# Mutating a minibinder against FliJ

The binder covered two helical stretches of FliJ, a flagellar export protein from Sulfuriflexus, where aromatic rings and leucines lie among charged side chains. The target sequence may be only one domain of the protein. All structures and binding outcomes described here were computed, and none was measured.

Target sequence: MTKSERLKPVAQIAESREREAARIMAEQQQHLEQQIQRLEELRNYRSEYAQRMQDAGCQGIDAGQMVEYGNFIRRLDEGAQFQLQKIEEARRLLDIRTREWRALHTKTEALNKVVDRFQNNERHLSDRREQNENDERAQYRRRDFHDK

Starting minibinder, 64 residues: PSAEEVREALESGRRSLRTTPDTPAQREKKRDLTLLVEQLERSNDERMKEITIYLIKLIMEMMQ

Folding the sequences together gives this model.
């Protein structure tokens, strides 16, 4: 069994691990993007509610509804702070997954380069053996002519 | 939001109110959740329903 044949399964395992790490990293990136979008939505909702409260005050809505809207506005600010914390956590986790992927990618590239080098060397040596064997057979055939 | 989304949010919110202990740390969040559930029940505005459902889910996450 050649060196390349023994090493190729190791490289294939590294490739599989790299692909899995890339998938996990992509899922974490999507999660981060979703959390950022949720914060943007919350900020847009807050602006919308602030405008609606101003308009409703001009149209004389009842006092109970005004209190409920005020409580909503305050809770949206608390929600925004909570959402910012979730974004920071998601960014930290993405950084971790990115580093994990990068390490595996580097290992996969290194292993593939070694396999390629072994295959090229083995092909070169095989070609030399075939040429030597052909030359030896031709020499053997000439010798048979002479002995007879 | 769909009628099923509204019903699910209401049921989830009510369940969280029943199952979460009434500690000082959770009391304010439970009050907020109660107000949000009531608002969702009364809301006729599709946009308001959407925002209220989002906030219900957010408060429930903070309670965990």
């Amino acid at each position: 069994m050649t060196k390349s044949e023994r090493l190729k399964p190791v490289a294939q395992i590294a490739e599989s691990r790299e692909r899995e790490a890339a998938r996990i990293m992509a899922e974490q990136q999507q999660h981060l993007e979703q959390q950022i979008q949720r914060l943007e939505e919350l900020r847009n909702y807050r602006s919308e509610y602030a405008q609606r409260m101003q308009d409703a005050g001009c149209q004389g809505i009842d006092a109970g509804q005004m209190v409920e809207y005020g409580n909503f506005i305050r809770r949206l600010d608390e929600g925004a702070q909570f959402q910012l914390q979730k974004i920071e956590e998601a960014r930290r986790l993405l950084d971790i997954r990115t580093r994990e992927w990068r390490a595996l990618h580097t290992k996969t590239e290194a292993l593939n380069k070694v396999v390629d080098r072994f295959q090229n060397n083995e092909r070169h040596l095989s070609d030399r053996r075939e040429q030597n064997e052909n030359d030896e057979r031709a020499q053997y055939r000439r010798r048979d002519f002479h002995d007879k | 939001p769909s009628a099923e989304e509204v019903r699910e949010a209401l049921e989830s919110g009510r369940r969280s109110l029943r199952t979460t202990p009434d500690t000082p740390a959770q009391r304010e969040k439970k009050r907020d959740l109660t107000l949000l559930v009531e608002q969702l029940e009364r809301s006729n505005d599709e946009r308001m329903k959407e925002i209220t459902i989002y906030l219900i889910k957010l408060i429930m996450e903070m309670m965990q």

The site ran from Arg38 to Arg52 and from Glu68 to Lys86 of the target. The binder met it with its second and third helices and the loop between them. Each variant added one mutation to the running best, initially the starting design, and was compared with it.

1. Asp32Asn, in the binder's second helix, left predicted binding about the same. Aspartate had packed against the target's Arg75 and formed a salt bridge with it, while lying near the like charge of Glu78. Neutral asparagine instead hydrogen-bonded to Glu78, so relief from repulsion may have offset the lost bridge. Elsewhere, the target's Phe72 lost contact with binder Leu36 and gained it with binder Ile51. The starting design remained the running best.

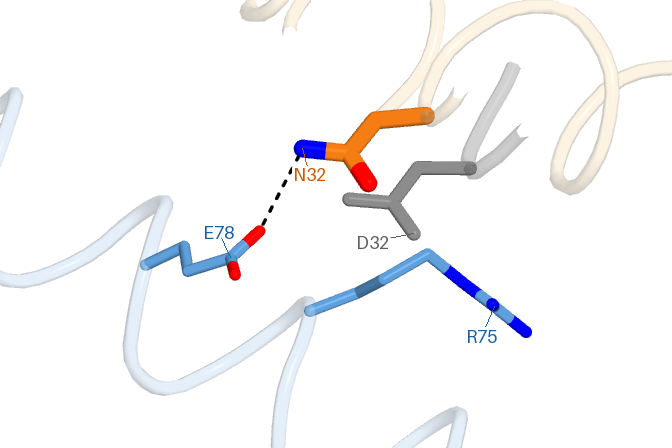
Asp32Asn beside target Arg75 and Glu78, with the old side chain in gray, the new one in orange and the target's residues in blue. Dashes in these pictures mark polar contacts in a single prediction; a bond that most other predictions lack is treated as absent in the text.

2. Arg47Gln, early in the third helix, came out far behind in the prediction. Arginine had lain against the target's Tyr45 and Glu48, forming a salt bridge with the latter. Glutamine can donate hydrogen bonds but is shorter and uncharged, so the charge pair may have mattered. The variant could not be placed reliably on the target and was dropped.

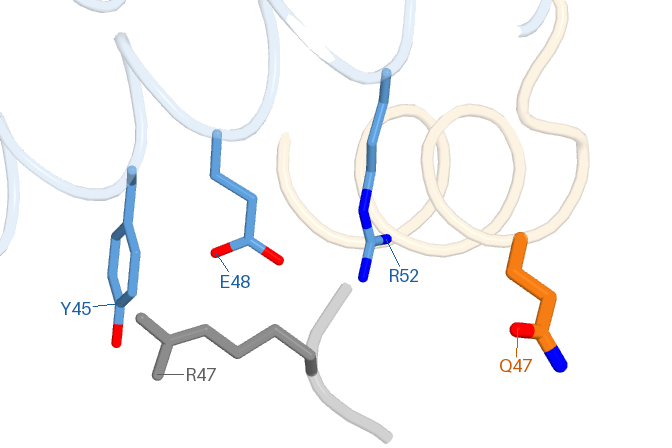
Arg47Gln laid onto the earlier design's pose, with target Tyr45, Glu48 and Arg52.

3. Leu36Glu, in the second helix, was predicted to impair binding severely. Leucine had rested on the target's Phe72, and with glutamate no trustworthy binding arrangement emerged. Variant 1 had lost that same contact without penalty, so the likelier problem was a carboxylate being drawn out of water toward a nonpolar ring. Leucine stayed.

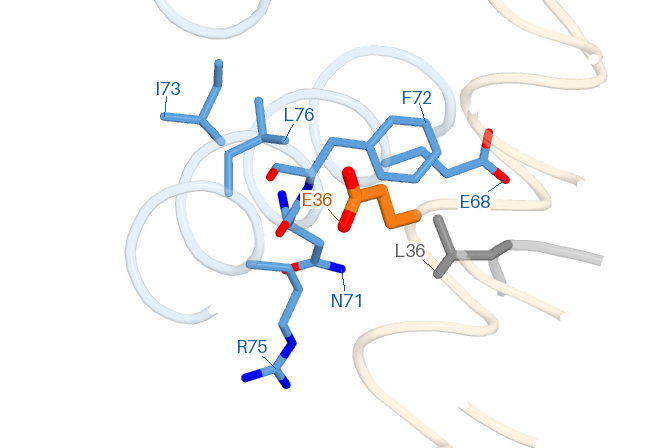
Leu36Glu laid onto the earlier design's pose, with nearby target residues including Phe72, Arg75 and Leu76.

4. Tyr54Phe, in the third helix, gave a better predicted binder. Tyrosine had hydrogen-bonded to the backbone of the target's Arg38 and packed against Arg38 and Leu42. Phenylalanine, which lacks the hydroxyl, kept Leu42 and exchanged the Arg38 contacts for packing on Tyr45. The ring presumably gained more from these hydrophobic neighbours than the hydrogen bond had been worth. This variant became the running best.

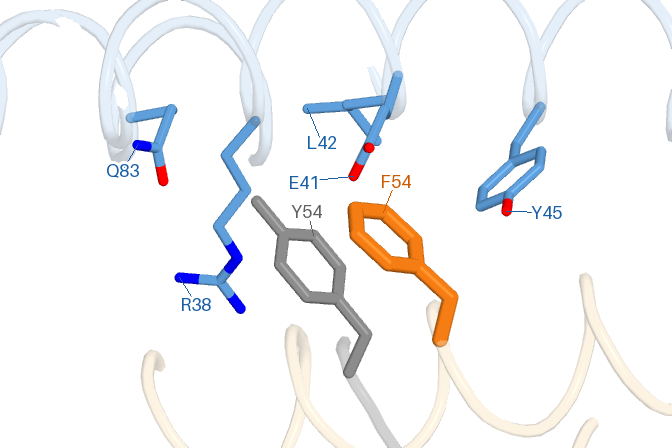
Tyr54Phe among target residues including Arg38, Leu42 and Tyr45.

5. Arg47Ala was predicted to impair binding greatly. In the running best, this arginine touched the target's Tyr45, Glu48 and Arg52 and retained its salt bridge to Glu48. Alanine offered neither the reach nor the charge, and the binder's position became uncertain. As with glutamine, removing a long, positive side chain seemed to be the cause, and the mutation was discarded.

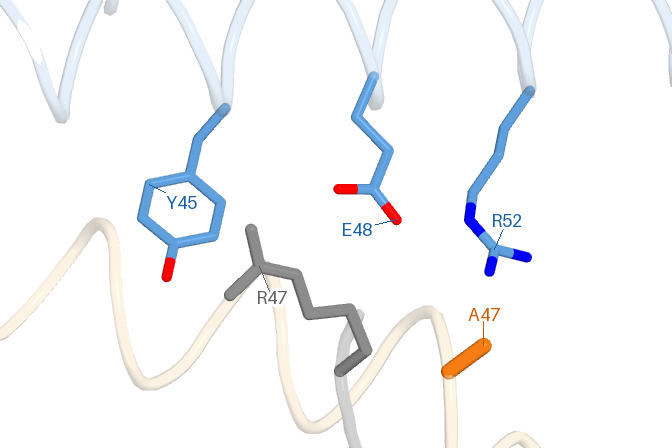
Arg47Ala with target Tyr45, Glu48 and Arg52.

6. Leu35Met, in the second helix, came out roughly level in the prediction. Leucine had made no consistent contact with the target, whereas the longer, more flexible methionine reached Phe72. The added packing may have been too modest to pay for restraining that side chain. It was not carried forward.

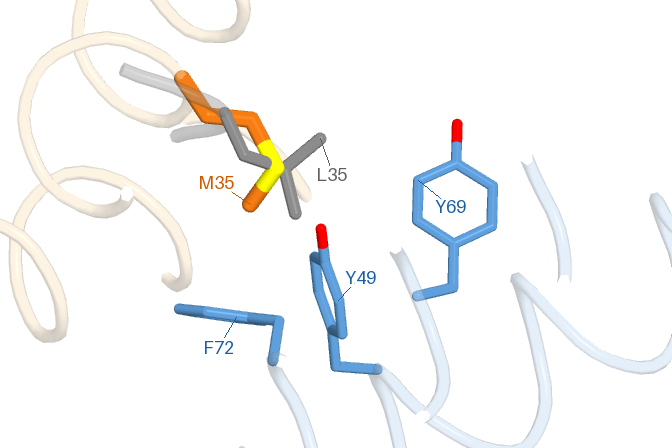
Leu35Met near target Tyr49, Tyr69 and Phe72.

7. With Leu58Met, in the third helix, the design was a poorer predicted binder. Leucine had fitted against the target's Leu42, Gly79 and Phe82. Methionine kept Leu42 and Gly79 but lost Phe82. Both side chains are hydrophobic, so the difference probably lay in shape, with branched leucine filling the space over the glycine better than an unbranched chain. Leucine was retained.

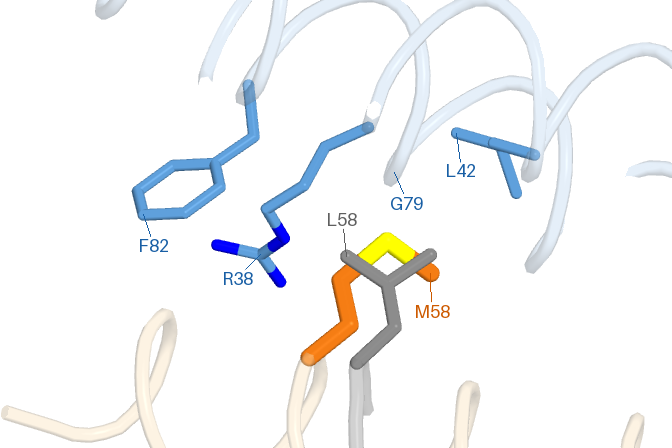
Leu58Met with target Arg38, Leu42, Gly79 and Phe82.

8. Leu58Lys fell far behind in the prediction. It put a charged amine where leucine had met the target's Leu42, Gly79 and Phe82, and no dependable model of the complex resulted. Lysine shares methionine's lack of branching and would also be costly to bury, which could explain why it fared worse still. The running best was unchanged.

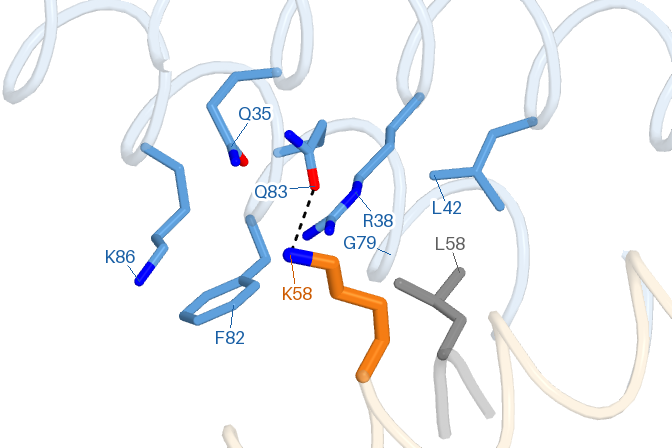
Leu58Lys among target residues including Leu42, Gly79, Phe82 and Lys86.

9. Glu50Trp, also in the third helix, produced a much poorer predicted binder. Glutamate had hydrogen-bonded to the target's Tyr45, and the tryptophan variant found no convincing position on the target. The lost bond, the lost charge or the bulk of the indole could each have been responsible, and this one substitution could not separate them. Glutamate stayed.

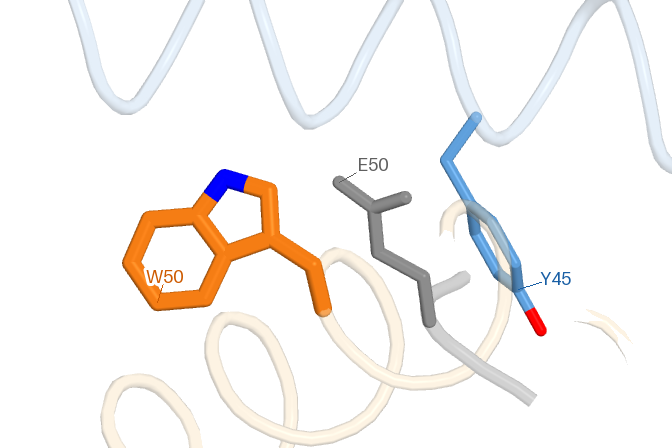
Glu50Trp beside target Tyr45.

10. Leu36Met made no appreciable difference to predicted binding. Methionine packed on the target's Phe72 just as leucine had. Taken with the glutamate variant, this suggested that nonpolar character mattered more here than exact shape, in contrast to binder position 58. The running best kept its leucine.

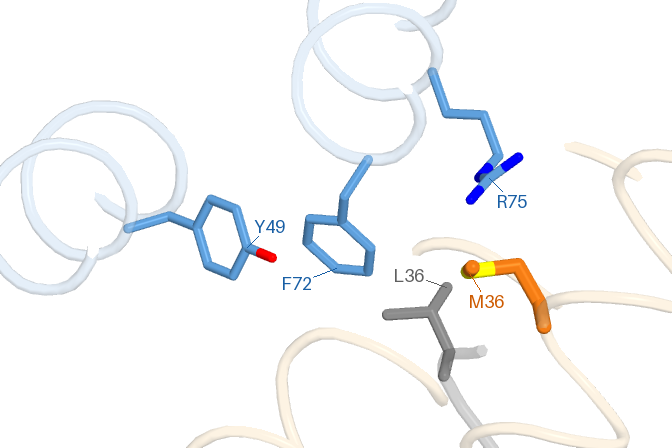
Leu36Met with target Tyr49, Phe72 and Arg75.

11. Arg47Gln, this time in the design carrying Phe54, was again predicted to impair binding severely. The mutation removed the arginine that had bridged to the target's Glu48 and packed on Tyr45, Glu48 and Arg52, and the binder once more lacked a reliable placement. The improvement at binder position 54 evidently did not make up for it, and Arg47 stayed.

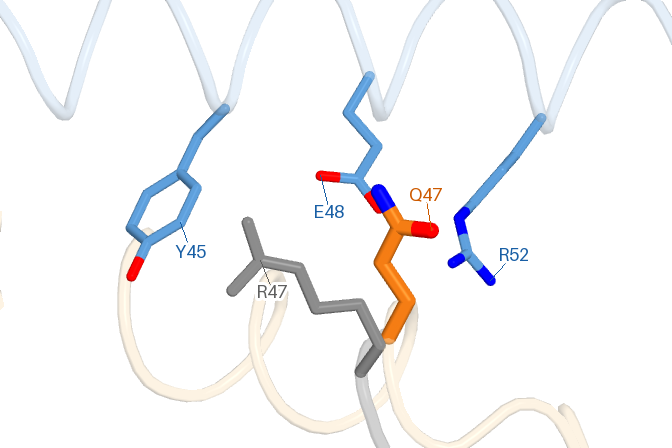
Arg47Gln laid onto the earlier design's pose, beside target Tyr45, Glu48 and Arg52.

12. Asp32Phe came out far ahead in the prediction. Aspartate's contacts had been confined to the target's Arg75, including the salt bridge. Phenylalanine lay across Arg75, Glu78, Gly79 and Phe82, and the binder shifted on the target. Binder Lys29 now packed on Phe82, binder Leu35 packed on Arg75, and binder Asp45 hydrogen-bonded to Tyr49. Meanwhile, binder Leu36 left Phe72, and binder Arg47 left Tyr45 and Arg52.

Since removing the charge with asparagine had changed little, the gain probably came from the ring and the repositioning that accompanied it. Glycine leaves a hollow on a helix surface, and the flanking arginine and glutamate have nonpolar stems that a ring can cover. This variant, carrying Phe32 and Phe54, became the running best.

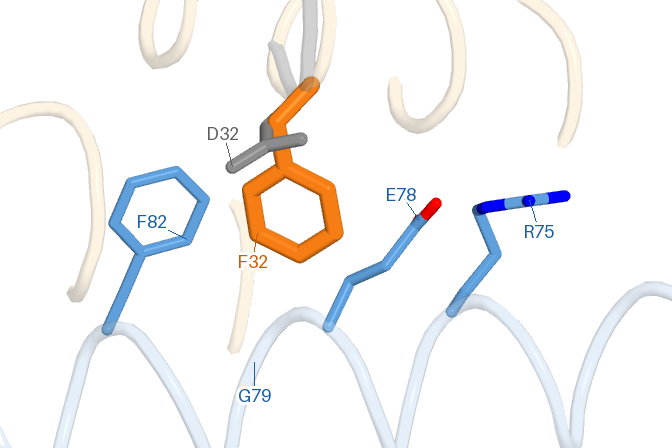
Asp32Phe with the old binder laid onto the new pose, showing target Arg75, Glu78, Gly79 and Phe82.

13. Glu61Arg, late in the third helix, was a far poorer predicted binder. Glutamate had formed salt bridges with the target's Arg38 and Lys86; arginine lost both and brought a positive charge close to Arg38. Packing also disappeared between binder Met48 and target Tyr69, binder Phe54 and target Arg38, and binder Leu58 and target Gln83, although Phe54 picked up target Glu41. Turning attraction into repulsion was the likely cause, and the mutation was dropped.

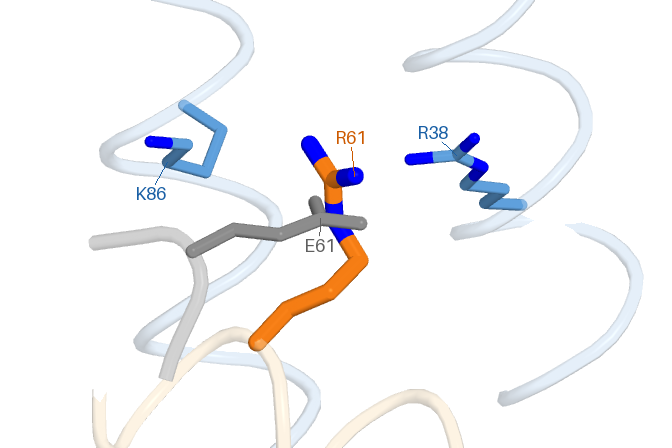
Glu61Arg with target Arg38 and Lys86.

14. Leu35Ala left the design about even with the running best in the prediction. In the shifted arrangement, leucine had touched the target's Arg75, and alanine still did, although binder Leu36 lost its own contact there. With methionine tolerated earlier, position 35 seemed fairly indifferent to side-chain size. The mutation was not adopted.

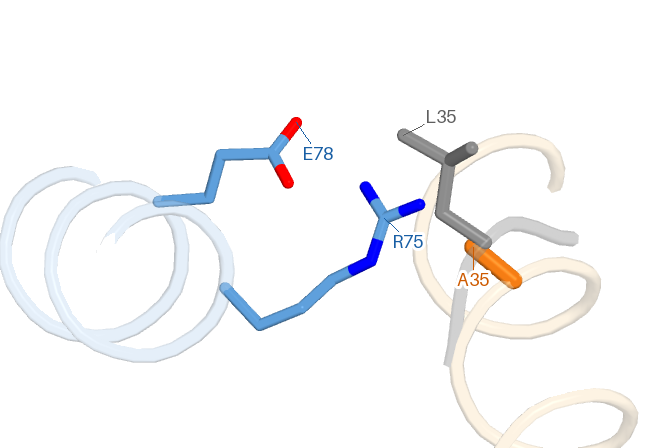
Leu35Ala with target Arg75 and Glu78.

15. Met62Ile, near the end of the third helix, was predicted neither to improve nor to impair binding noticeably. Methionine had packed on the target's Phe82, Gln85 and Lys86, and the shorter isoleucine kept all but Gln85. That contact apparently contributed little while a hydrophobic group still covered Phe82. Methionine stayed.

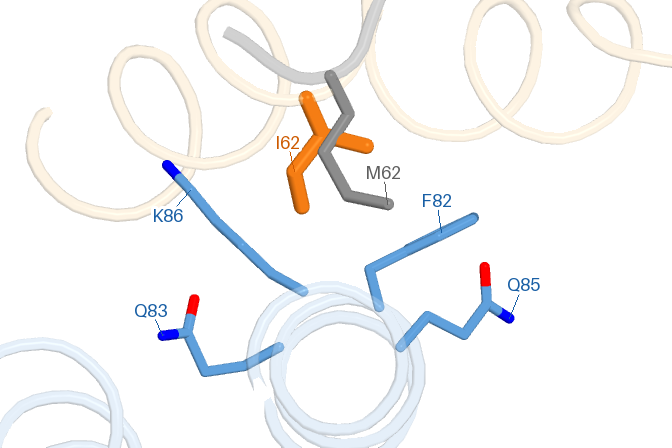
Met62Ile with target Phe82, Gln83, Gln85 and Lys86.

16. For Glu61Lys, the prediction was a large impairment of binding. Like arginine, lysine gave up the salt bridges to the target's Arg38 and Lys86 and sat near the positive charge of Arg38. Binder Met48, Phe54 and Leu58 lost the same contacts as with arginine, while binder Arg47 regained packing on target Arg52. Similar results from two differently shaped basic residues pointed to charge as the cause, and glutamate was kept.

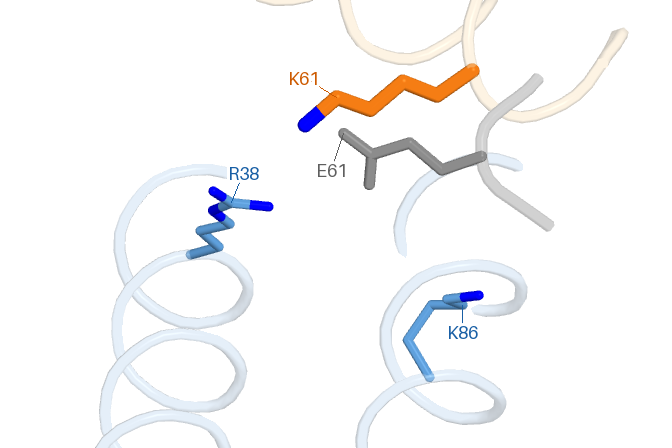
Glu61Lys with target Arg38 and Lys86.

17. Ser43Thr, in the loop between the second and third helices, was about as good a predicted binder as the running best. Serine had only grazed the target's Glu68, whereas threonine hydrogen-bonded to it. A bond like this may gain little over the bonds both groups already make with water. The running best stood.

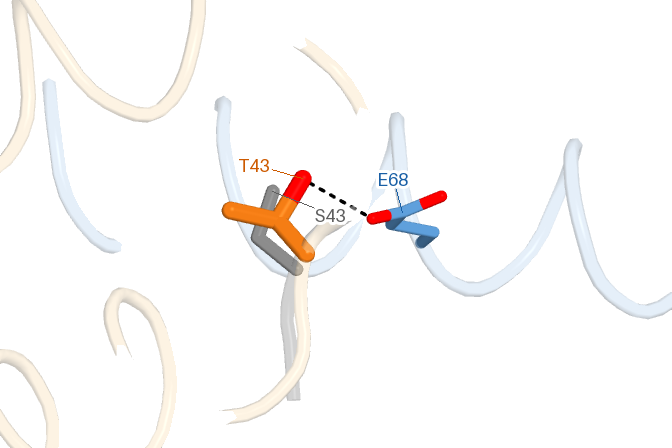
Ser43Thr beside target Glu68.

The best design overall was variant 12, which combined Tyr54Phe and Asp32Phe. It came out far ahead of the starting design in the prediction, and its interface was modelled with confidence.

Final sequence: PSAEEVREALESGRRSLRTTPDTPAQREKKRFLTLLVEQLERSNDERMKEITIFLIKLIMEMMQ

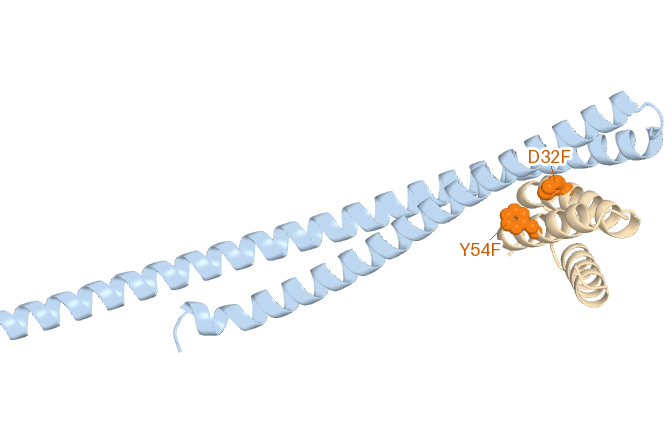
The whole final complex, with the target in pale blue, the binder in pale orange and the side chains that differ from the start as orange spheres.

On this target, the predictions favored hydrophobic packing held between complementary charges. Binder position 32 did best with phenylalanine over the target's Gly79, between Arg75, Glu78 and Phe82. Position 54 preferred phenylalanine to tyrosine against the target's Leu42, and position 58 preferred leucine to methionine or lysine. Binder Met48, Ile51 and Leu55 also packed against the target in the final model, but were never mutated.

The favored charges were arginine at binder position 47, paired with the target's Glu48, and glutamate at position 61, paired with Arg38 and Lys86. Glutamate at position 50 was also worth keeping over tryptophan, for less certain reasons. Binder positions 35, 36 and 62 accepted the nonpolar alternatives tried, and position 43 accepted threonine, all without predicted gain.

The predictions argued against glutamate at binder position 36, lysine at 58, a positive charge at 61 and a shorter, neutral residue at 47. Extra hydrogen bonds brought no clear predicted benefit, and both improvements gave up a polar interaction for aromatic packing.